The target is a Nudix hydrolase domain-containing protein from a flowering plant. The site spans helices, a short strand and neighbouring loops, mixing charged and hydrophobic side chains.

Target sequence: MSRRSPPPSPPPPQRFANPQSLSDWLEPRLPSDSFAAWGVKPGTKNVHNLWLELSDGETSITDSTPPVRAVSVVTVRVIGKNGNILVEGRQELSDGSVRERFRPLSEKMKPDETPEEAVFRAVREELGSIFSGEDDVVQRVKILPGSYSRRVEEKNSMSYPGLPARYALHSVDATVRGLPEEDFCTEEDECDGETVEETRAAGKAVTVKRHHWKWVSPGSVRA

The binder is a nanobody, starting from: QWQLVESGGGLVQAGGSLRLSCTASGFTLSKLIVAWYRQTAGNEREWVAFIQGEGDTSYAKSVKGRFTISRDNAKNTVYLQMNSLKPEDTAVYYCATLIEDRSRRKIRFYWGQGTPVTVSS

Here is the predicted structure of the unmutated complex.
């Protein structure tokens, strides 16, 4: 279960009952060499990851050939000391691999979530473990005036090779009280031994165990 | 029990002014984040203005310099002063406050019912 999800009221109908049914649907609709790389080529995700995204409503997929994955994303440029920007440098994954990143805090938006709601949720979910005490995350985050922007990008996904994506990208700058001034890590609260096999439909979703955060000059971050 | 009530909407000529109010009952708005959104028929809600617990304010580009958000804690009320109104400002205006429900791991706006504003040319 994703750490961000509210409990659903009556769920919308699920289009795919399980990861295998999604895989069967995708296979004839994607280039076979691209689809074969999912979960195998470094930096890619697998069908179970996409199935979870669709089930949670974070993304949608068109009934076309090729399908198009539609995603709304919020990016929070967390401004620190001397104007430096917080970026995620790399992730340690549950399968033991390391995925290199170099981007500010980002999170897929939930259905009917405003960008502002998503900013605060993203900070709580990704950085909440750093905060001492039980202060409300809403009071720690300050969105900077005039920093909001929105754009749409269409591109092929690095996570899902061969599957085109349409991104609605929302961006703000913010300050967050209580973060370390030096580079730091955050860890996910997953403590099960055999990963996800016992509690998840497929039991094979790749998750992030540790995030490495670093403060970089603003000029080193692409928009 | 908990209510957010917008008021102050109406019909106004272009170039005119209106002041919208958002008053809470059953809970206290002080230190809460309060936003104004607006919506035209068939479109998604558009963010207008934002006031944070320490008084910091933010505005959408389309309204910056014309609209002012403010807070009066003694009256448990947030205002949106709208000056130099344009026909494009015609919409239903909604007040919302941001609520964290830690038990459900949700951060969501709690919305008022809306107050209509019409700006005629």
């Amino acid at each position: 279960m994703s750490r961000r999800s509210p409990p659903p009221s009556p769920p919308p109908p699920q289009r795919f009952a399980n990861p295998q049914s999604l895989s069967d649907w995708l296979e004839p609709r994607l280039p076979s060499d691209s689809f074969a790389a999912w979960g195998v080529k470094p930096g890619t995700k697998n069908v179970h990851n996409l199935w979870l995204e669709l089930s949670d409503g974070e993304t949608s997929i068109t009934d076309s050939t090729p399908p198009v994955r539609a995603v709304s994303v919020v990016t929070v440029r967390v401004i620190g000391k001397n104007g430096n920007i917080l970026v995620e440098g790399r992730q340690e994954l549950s399968d033991g691999s390391v995925r290199e990143r170099f981007r500010p805090l980002s999170e897929k938006m939930k259905p009917d979530e405003t960008p502002e709601e998503a900013v605060f949720r993203a900070v709580r979910e990704e950085l909440g473990s750093i905060f001492s005490g039980e202060d409300d995350v809403v009071q720690r985050v300050k969105i900077l005036p005039g920093s909001y922007s929105r754009r749409v990008e269409e591109k092929n996904s690095m996570s899902y090779p061969g599957l085109p994506a349409r991104y609605a990208l929302h961006s703000v700058d913010a300050t967050v009280r209580g973060l370390p001034e030096e580079d730091f890590c955050t860890e996910e609260d997953e403590c099960d031994g055999e990963t996800v096999e016992e509690t998840r439909a497929a039991g094979k979703a790749v998750t992030v165990k540790r995030h490495h955060w670093k403060w970089v000059s603003p000029g080193s971050v692409r928009a | 029990q908990w209510q957010l009530v917008e008021s102050g909407g109406g019909l106004v000529q272009a170039g005119g002014s209106l002041r919208l109010s958002c008053t809470a009952s059953g809970f206290t708005l002080s230190k809460l984040i309060v936003a104004w959104y607006r919506q035209t028929a068939g479109n998604e809600r558009e963010w207008v203005a934002f006031i944070q617990g320490e008084g910091d304010t933010s505005y959408a580009k389309s309204v910056k310099g014309r609209f002012t958000i403010s807070r009066d804690n003694a009256k448990n009320t947030v205002y949106l002063q709208m000056n130099s109104l344009k026909p494009e400002d015609t919409a239903v205006y909604y007040c919302a406050t941001l609520i964290e429900d830690r038990s459900r791991r949700k951060i969501r706006f709690y919305w008022g019912q809306g107050t209509p504003v019409t700006v005629s040319s």

Numbering is sequential along each chain, with no antibody scheme applied. All structures and binding outcomes here are computed, not measured. Each variant is built on, and compared with, the best design so far, called the parent sequence.

## Variant 1: CDR3

With p.Glu100Asp, p.Arg102Tyr and p.Lys106Gly, the binder is predicted to hold the target more loosely. In the parent sequence, Glu100 forms a salt bridge with target Arg124, Arg102 hydrogen-bonds to the target backbone at Glu134 and Asp135, and Lys106 has no lasting contact. The shorter aspartate may struggle to reach Arg124, but the variant cannot be placed reliably enough to tell. Nothing is kept.

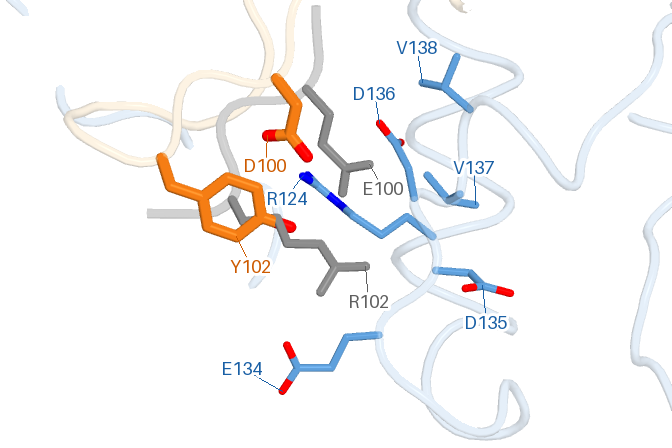
Replacements p.Arg102Tyr and p.Glu100Asp are overlaid on the parent pose, with old side chains gray, new ones orange, and target residues including Arg124 and Glu134 blue. Here and below, any dashes link polar atoms that lie close in one sampled model; a bond that most other predictions lack is treated as absent in the text.

## Variant 2: CDR3

The combination p.Leu98His, p.Glu100Thr and p.Phe109Lys seems to hurt predicted binding. Binder Leu98 originally rests against target Glu117, Phe120 and Val138, and binder Phe109 against target Thr114, Glu116 and Glu117. No dependable pose emerges, though histidine may be too polar here and threonine cannot keep the salt bridge. The parent sequence stays.

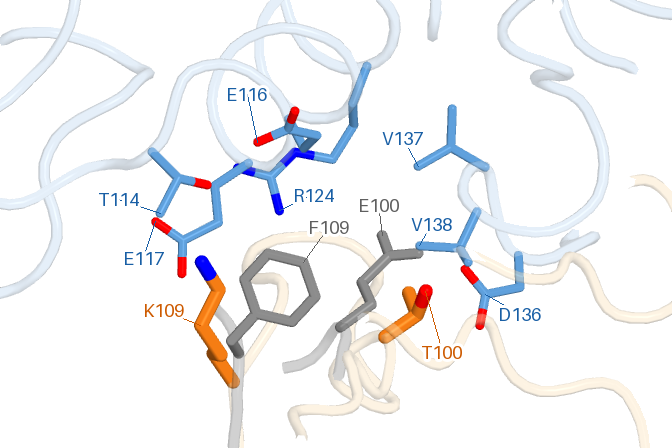
Replacements p.Phe109Lys and p.Glu100Thr are overlaid on the parent pose near target Glu117 and Arg124.

## Variant 3: CDR2 and CDR3

Once p.Asp56Tyr and p.Leu98Trp are made, the modelled interaction is undermined. Tyrosine removes the charge that pairs with target Lys142, and tryptophan may be too bulky beside target Phe120. Without a trustworthy pose, either could be responsible, and both are dropped.

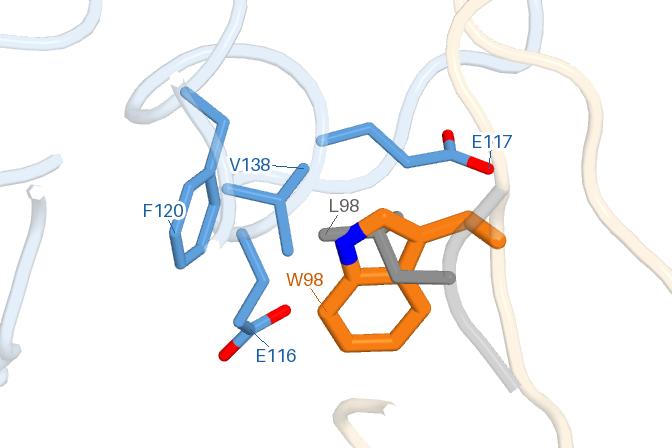
Replacement p.Leu98Trp is overlaid on the parent pose beside target Phe120 and Val138.

## Variant 4: all three CDRs

The p.Ile33Leu, p.Asp56Phe and p.Arg102Lys variant is predicted to bind more strongly. In a shifted pose, binder Leu33 keeps target Phe120 but loses Val138. Binder Phe56 gives up the salt bridge and lies along the target from Lys142 to Pro145, while Lys102 trades backbone hydrogen bonds for a salt bridge to target Asp136. The new packing or charge pair could explain the gain. All three replacements enter the parent sequence.

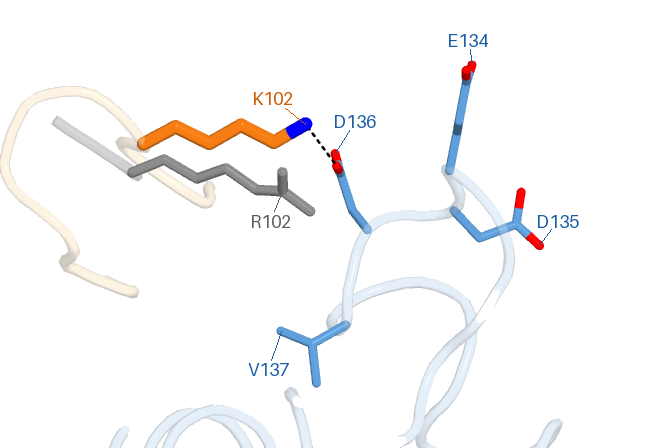
Replacement p.Arg102Lys is shown with target Glu134, Asp135 and Asp136.

## Variant 5: all three CDRs

With p.Leu33Ile, p.Gln52Tyr and p.Lys102Arg, computed binding is far looser. Binder Gln52 in the parent sequence touches target Lys142 and hydrogen-bonds to the backbone on either side. The variant has no convincing pose, so contacts cannot separate the tyrosine's effect from the two reversions. None is retained.

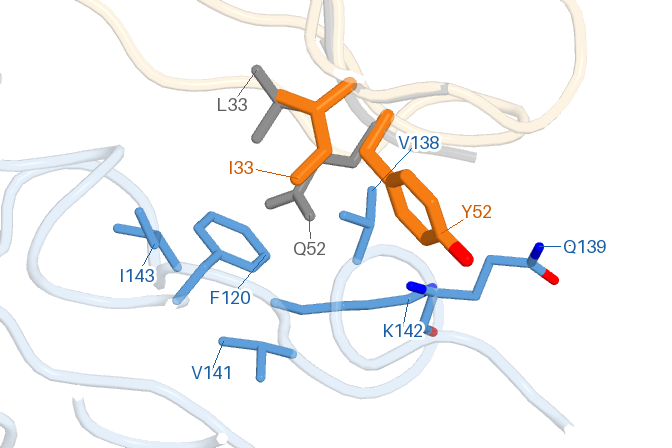
Replacements p.Gln52Tyr and p.Leu33Ile are overlaid on the parent pose near target Phe120 and Lys142.

## Variant 6: CDR2

The pair p.Gln52Tyr and p.Phe56Asp seems to help predicted binding greatly. Binder Tyr52 lies against target Lys142 and hydrogen-bonds to the Ile143 backbone. The pose shifts, and binder Asp56 and Glu54 both form salt bridges with that lysine, although binder Arg108 loses its bridge to target Glu117.

Lysine suits this arrangement, offering a hydrocarbon stem to a ring and a charged tip to acids. Given variant 5, the value of Tyr52 probably depends on the surrounding sequence. This becomes the parent sequence.

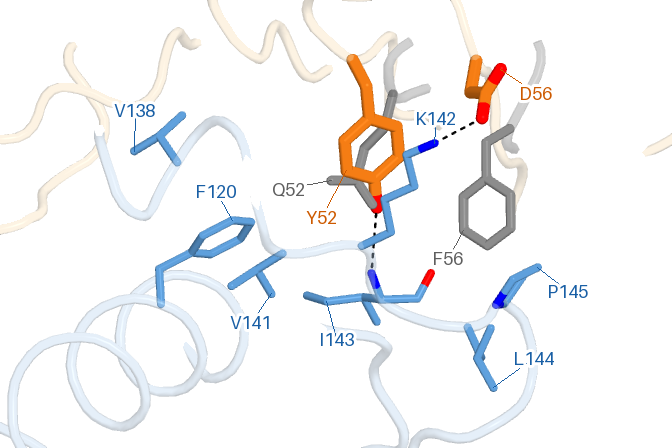
Replacements p.Gln52Tyr and p.Phe56Asp are shown along target Val141 to Pro145.

## Variant 7: CDR2 and CDR3

Once p.Tyr52Asn and p.Phe109Ser are made, the predicted interaction is severely weakened. Small polar groups replace the rings lying against target Lys142 and Glu117. Lost packing is a plausible cause, though no reliable pose confirms it. The parent sequence stands.

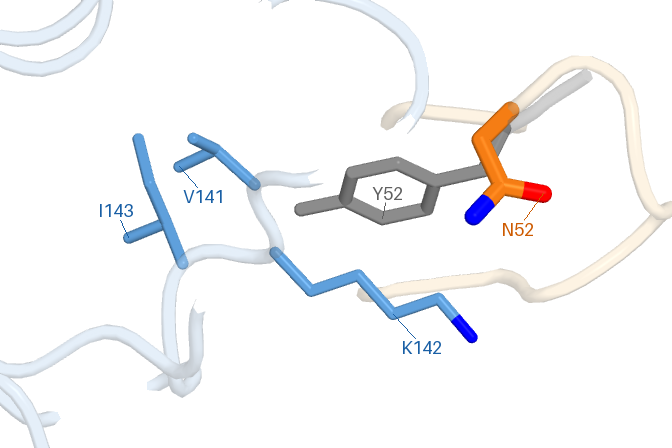
Replacement p.Tyr52Asn is overlaid on the parent pose beside target Val141, Lys142 and Ile143.

## Variant 8: CDR1 and CDR2

The p.Leu33Phe and p.Asp56Gly variant is expected to bind much less strongly. Its placement is uncertain, but phenylalanine may crowd target Phe120, and glycine cannot form a salt bridge with target Lys142. Neither carries forward.

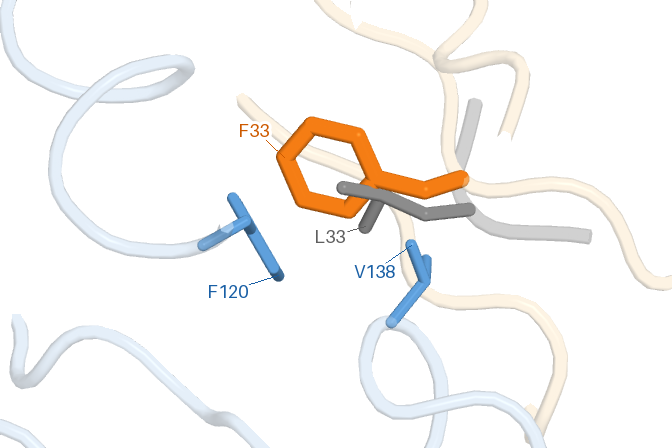
Replacement p.Leu33Phe is shown with target Phe120 and Val138.

## Variant 9: CDR1 and CDR2

With p.Leu33Ile and p.Glu54Asp, the binder is predicted to grip more tightly. Binder Ile33 keeps target Phe120 and adds Gln139, while Asp54 preserves the bridge to target Lys142. As the pose shifts, framework Tyr37 and Trp47 gain contacts with target Thr114 and Glu116 respectively, and CDR3 sheds some of its own. The two conservative replacements may together seat the binder better, and both join the parent sequence.

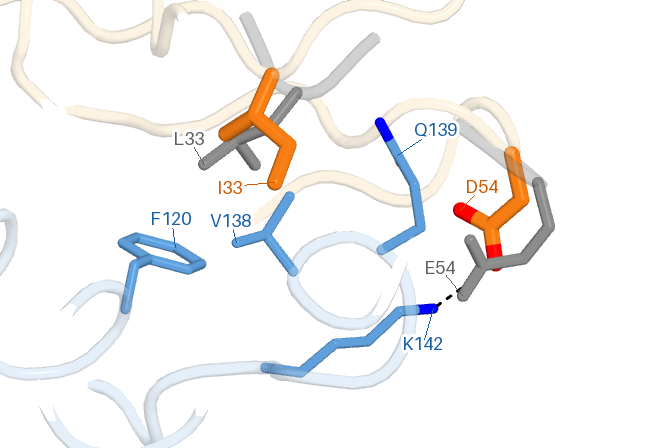
Replacements p.Leu33Ile and p.Glu54Asp are shown with target Phe120, Gln139 and Lys142.

## Variant 10: positions 33, 59 and 98

The set p.Ile33Lys, p.Tyr59Met and p.Leu98Tyr seems to hurt computed binding badly. Binder Lys33 and Tyr98 still touch target Phe120 and add hydrogen bonds, while position 59 loses its faint contact with target Pro145. In the shifted pose, binder Tyr52 leaves Phe120. Charge and bulk beside this hydrophobic patch may cost more than the hydrogen bonds repay. The set is discarded.

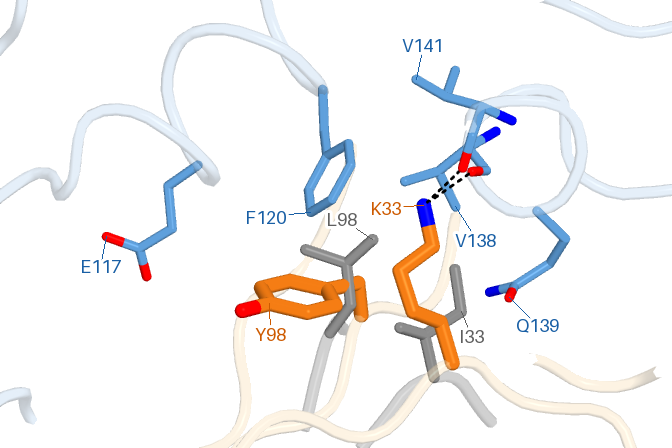
Replacements p.Ile33Lys and p.Leu98Tyr are shown with target Phe120, Val138 and Gln139.

## Variant 11: CDR2 and CDR3

Once p.Tyr52Asn, p.Leu98Ala and p.Ile107Val are made, the modelled interaction is greatly undermined. All three shrink side chains that together cover target Phe120, Arg121, Arg124, Val138 and Lys142. No clear pose results, perhaps because too little packing survives. The parent sequence is unchanged.

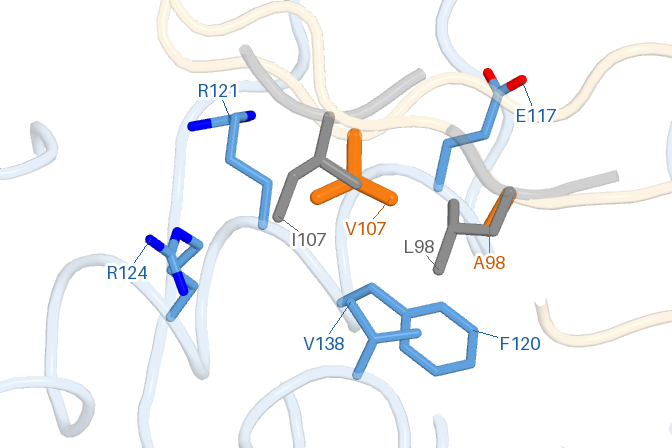
Replacements p.Ile107Val and p.Leu98Ala are shown with target Phe120, Arg124 and Val138.

## Variant 12: all three CDRs

The p.Ile33Phe, p.Phe50Met and p.Arg104Ser variant is predicted to bind far less strongly. Serine removes a possible repulsion with target Arg124, but binder Ile33 and Phe50 both contact target Phe120, and reshaping them may spoil that fit. The new pose is unresolved, and nothing is kept.

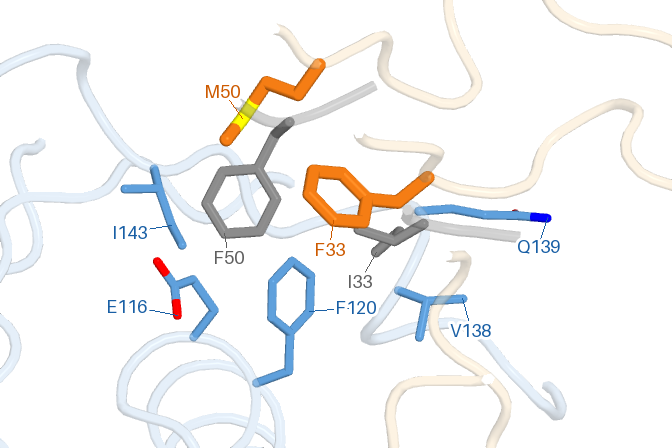
Replacements p.Ile33Phe and p.Phe50Met are shown with target Glu116, Phe120 and Ile143.

## Variant 13: CDR1 and CDR3

With p.Ile33Asn and p.Phe109His, modelled binding is much looser. The binder sits differently: Asn33 hydrogen-bonds to target Gln139 but loses Phe120, and His109 leaves target Glu117 for a hydrogen bond to Glu116. These polar contacts appear to be poor substitutes for packing. The parent sequence stays.

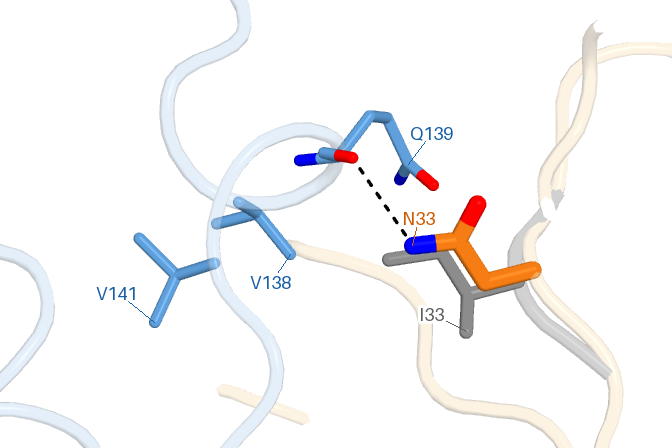
Replacement p.Ile33Asn is shown near target Val138 and Gln139, with the parent binder overlaid on the new pose.

## Variant 14: positions 58, 107 and 109

Combining p.Ser58Trp, p.Ile107Gln and p.Phe109Lys seems to hurt predicted binding severely. Binder Ser58 only grazes target Pro145, whereas Ile107 nestles against target Arg121, Arg124 and Val138. Added bulk or lost hydrophobic contact could be responsible, but there is no credible pose to decide. All three are dropped.

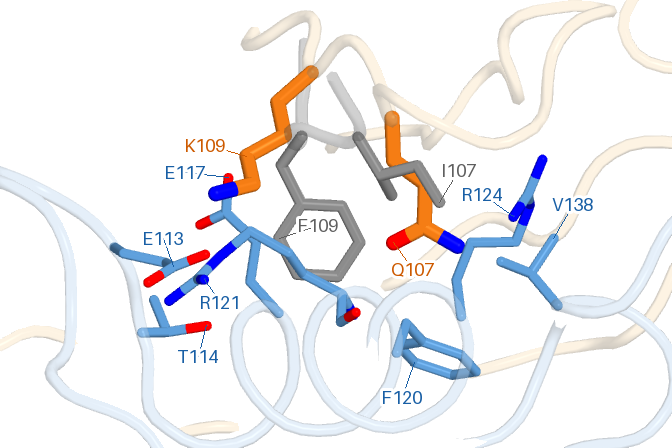
Replacements p.Ile107Gln and p.Phe109Lys are overlaid on the parent pose near target Glu117, Arg121 and Arg124.

## Variant 15: positions 58, 104 and 108

Once p.Ser58Gly, p.Arg104Lys and p.Arg108Leu are made, the computed interaction is sharply weakened. Binder position 108 loses its salt bridge to target Glu117 and its hydrogen bond to the Pro111 backbone. Binder Gly58 still grazes target Pro145, and Lys104 has no persistent partner. The pose also shifts, costing binder Trp47, Tyr52 and Gly53 contacts, which may contribute. None carries forward.

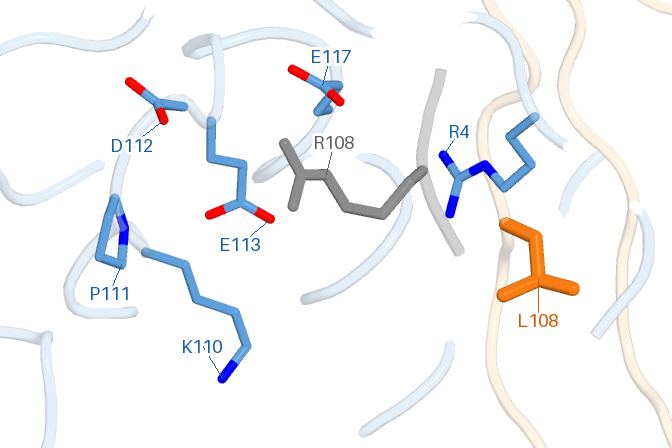
Replacement p.Arg108Leu is shown with target Pro111 and Glu117.

## Variant 16: CDR2 and CDR3

The p.Asp56Ser and p.Arg108Gly variant is expected to bind about as strongly as the parent sequence, which stays. Binder Ser56 hydrogen-bonds to target Lys142, Gly108 hardly reaches target Glu117, and Glu100 gains packing against target Arg124. Binder Arg108 thus looks dispensable here, so its lost salt bridge alone is unlikely to explain variant 15.

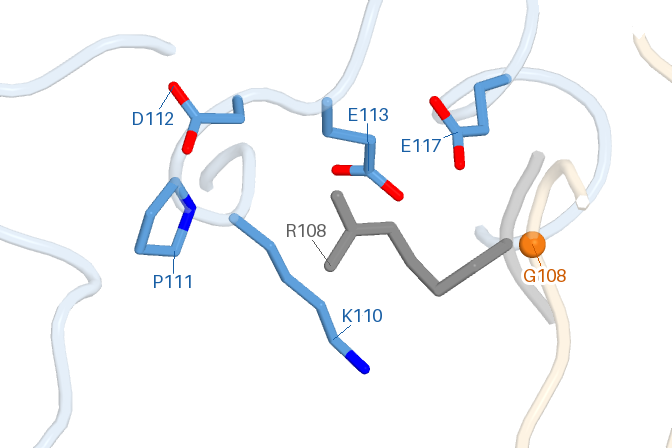
Replacement p.Arg108Gly is shown with target Pro111 and Glu117.

## Variant 17: positions 59 and 109

With p.Tyr59Ile and p.Phe109Arg, predicted binding is much like that of the parent sequence. Binder position 59 remains peripheral. Arg109 keeps the packing against target Glu117, adding a salt bridge to it and a hydrogen bond to the target's Asp112 backbone. These gains may offset contacts lost elsewhere as the pose shifts. Neither replacement is adopted.

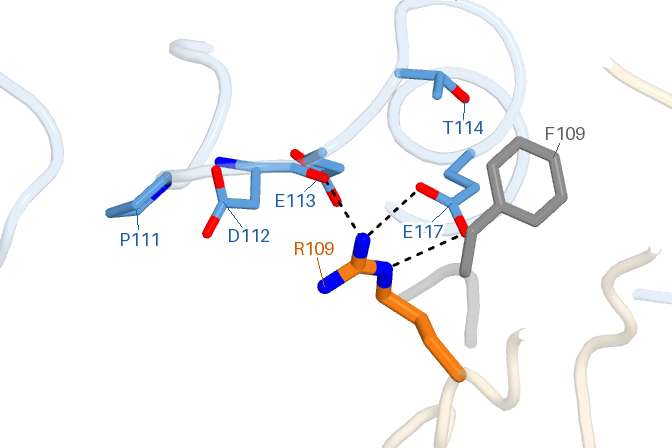
Replacement p.Phe109Arg is shown with target Asp112 and Glu117.

## What the predictions favor

The best design is variant 9, predicted to bind far better than the start. Its net replacements are p.Gln52Tyr, p.Glu54Asp and p.Arg102Lys.

Final sequence: QWQLVESGGGLVQAGGSLRLSCTASGFTLSKLIVAWYRQTAGNEREWVAFIYGDGDTSYAKSVKGRFTISRDNAKNTVYLQMNSLKPEDTAVYYCATLIEDKSRRKIRFYWGQGTPVTVSS

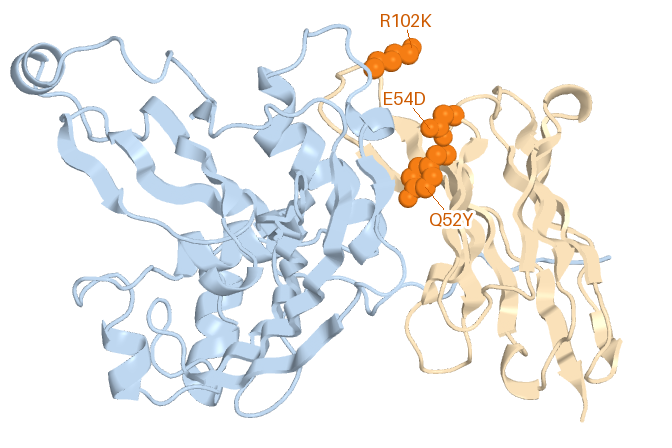
The final complex is shown with the target pale blue, the binder pale orange, and side chains differing from the start as orange spheres.

The predictions favor a fitted hydrophobic cover over target Phe120 and Val138: aliphatic side chains at binder positions 33, 98 and 107, and aromatic rings at 50 and 52. Target Lys142 is best met by binder Tyr52 with acids at 54 and 56, although serine at 56 is tolerated in one combination.

Around this core, binder Tyr37 hydrogen-bonds to target Thr114 and Glu116, and binder Glu100 pairs with target Arg124. Binder position 109 favors a side chain that can lie against target Glu117, either phenylalanine or arginine. Variants with serine, histidine or lysine there all rank lower.

The predictions also argue against polar or aromatic residues at binder positions 33 and 98, and against shrinking the core side chains. Because every variant combines replacements, these preferences are inferred from combinations, with none established for a single residue.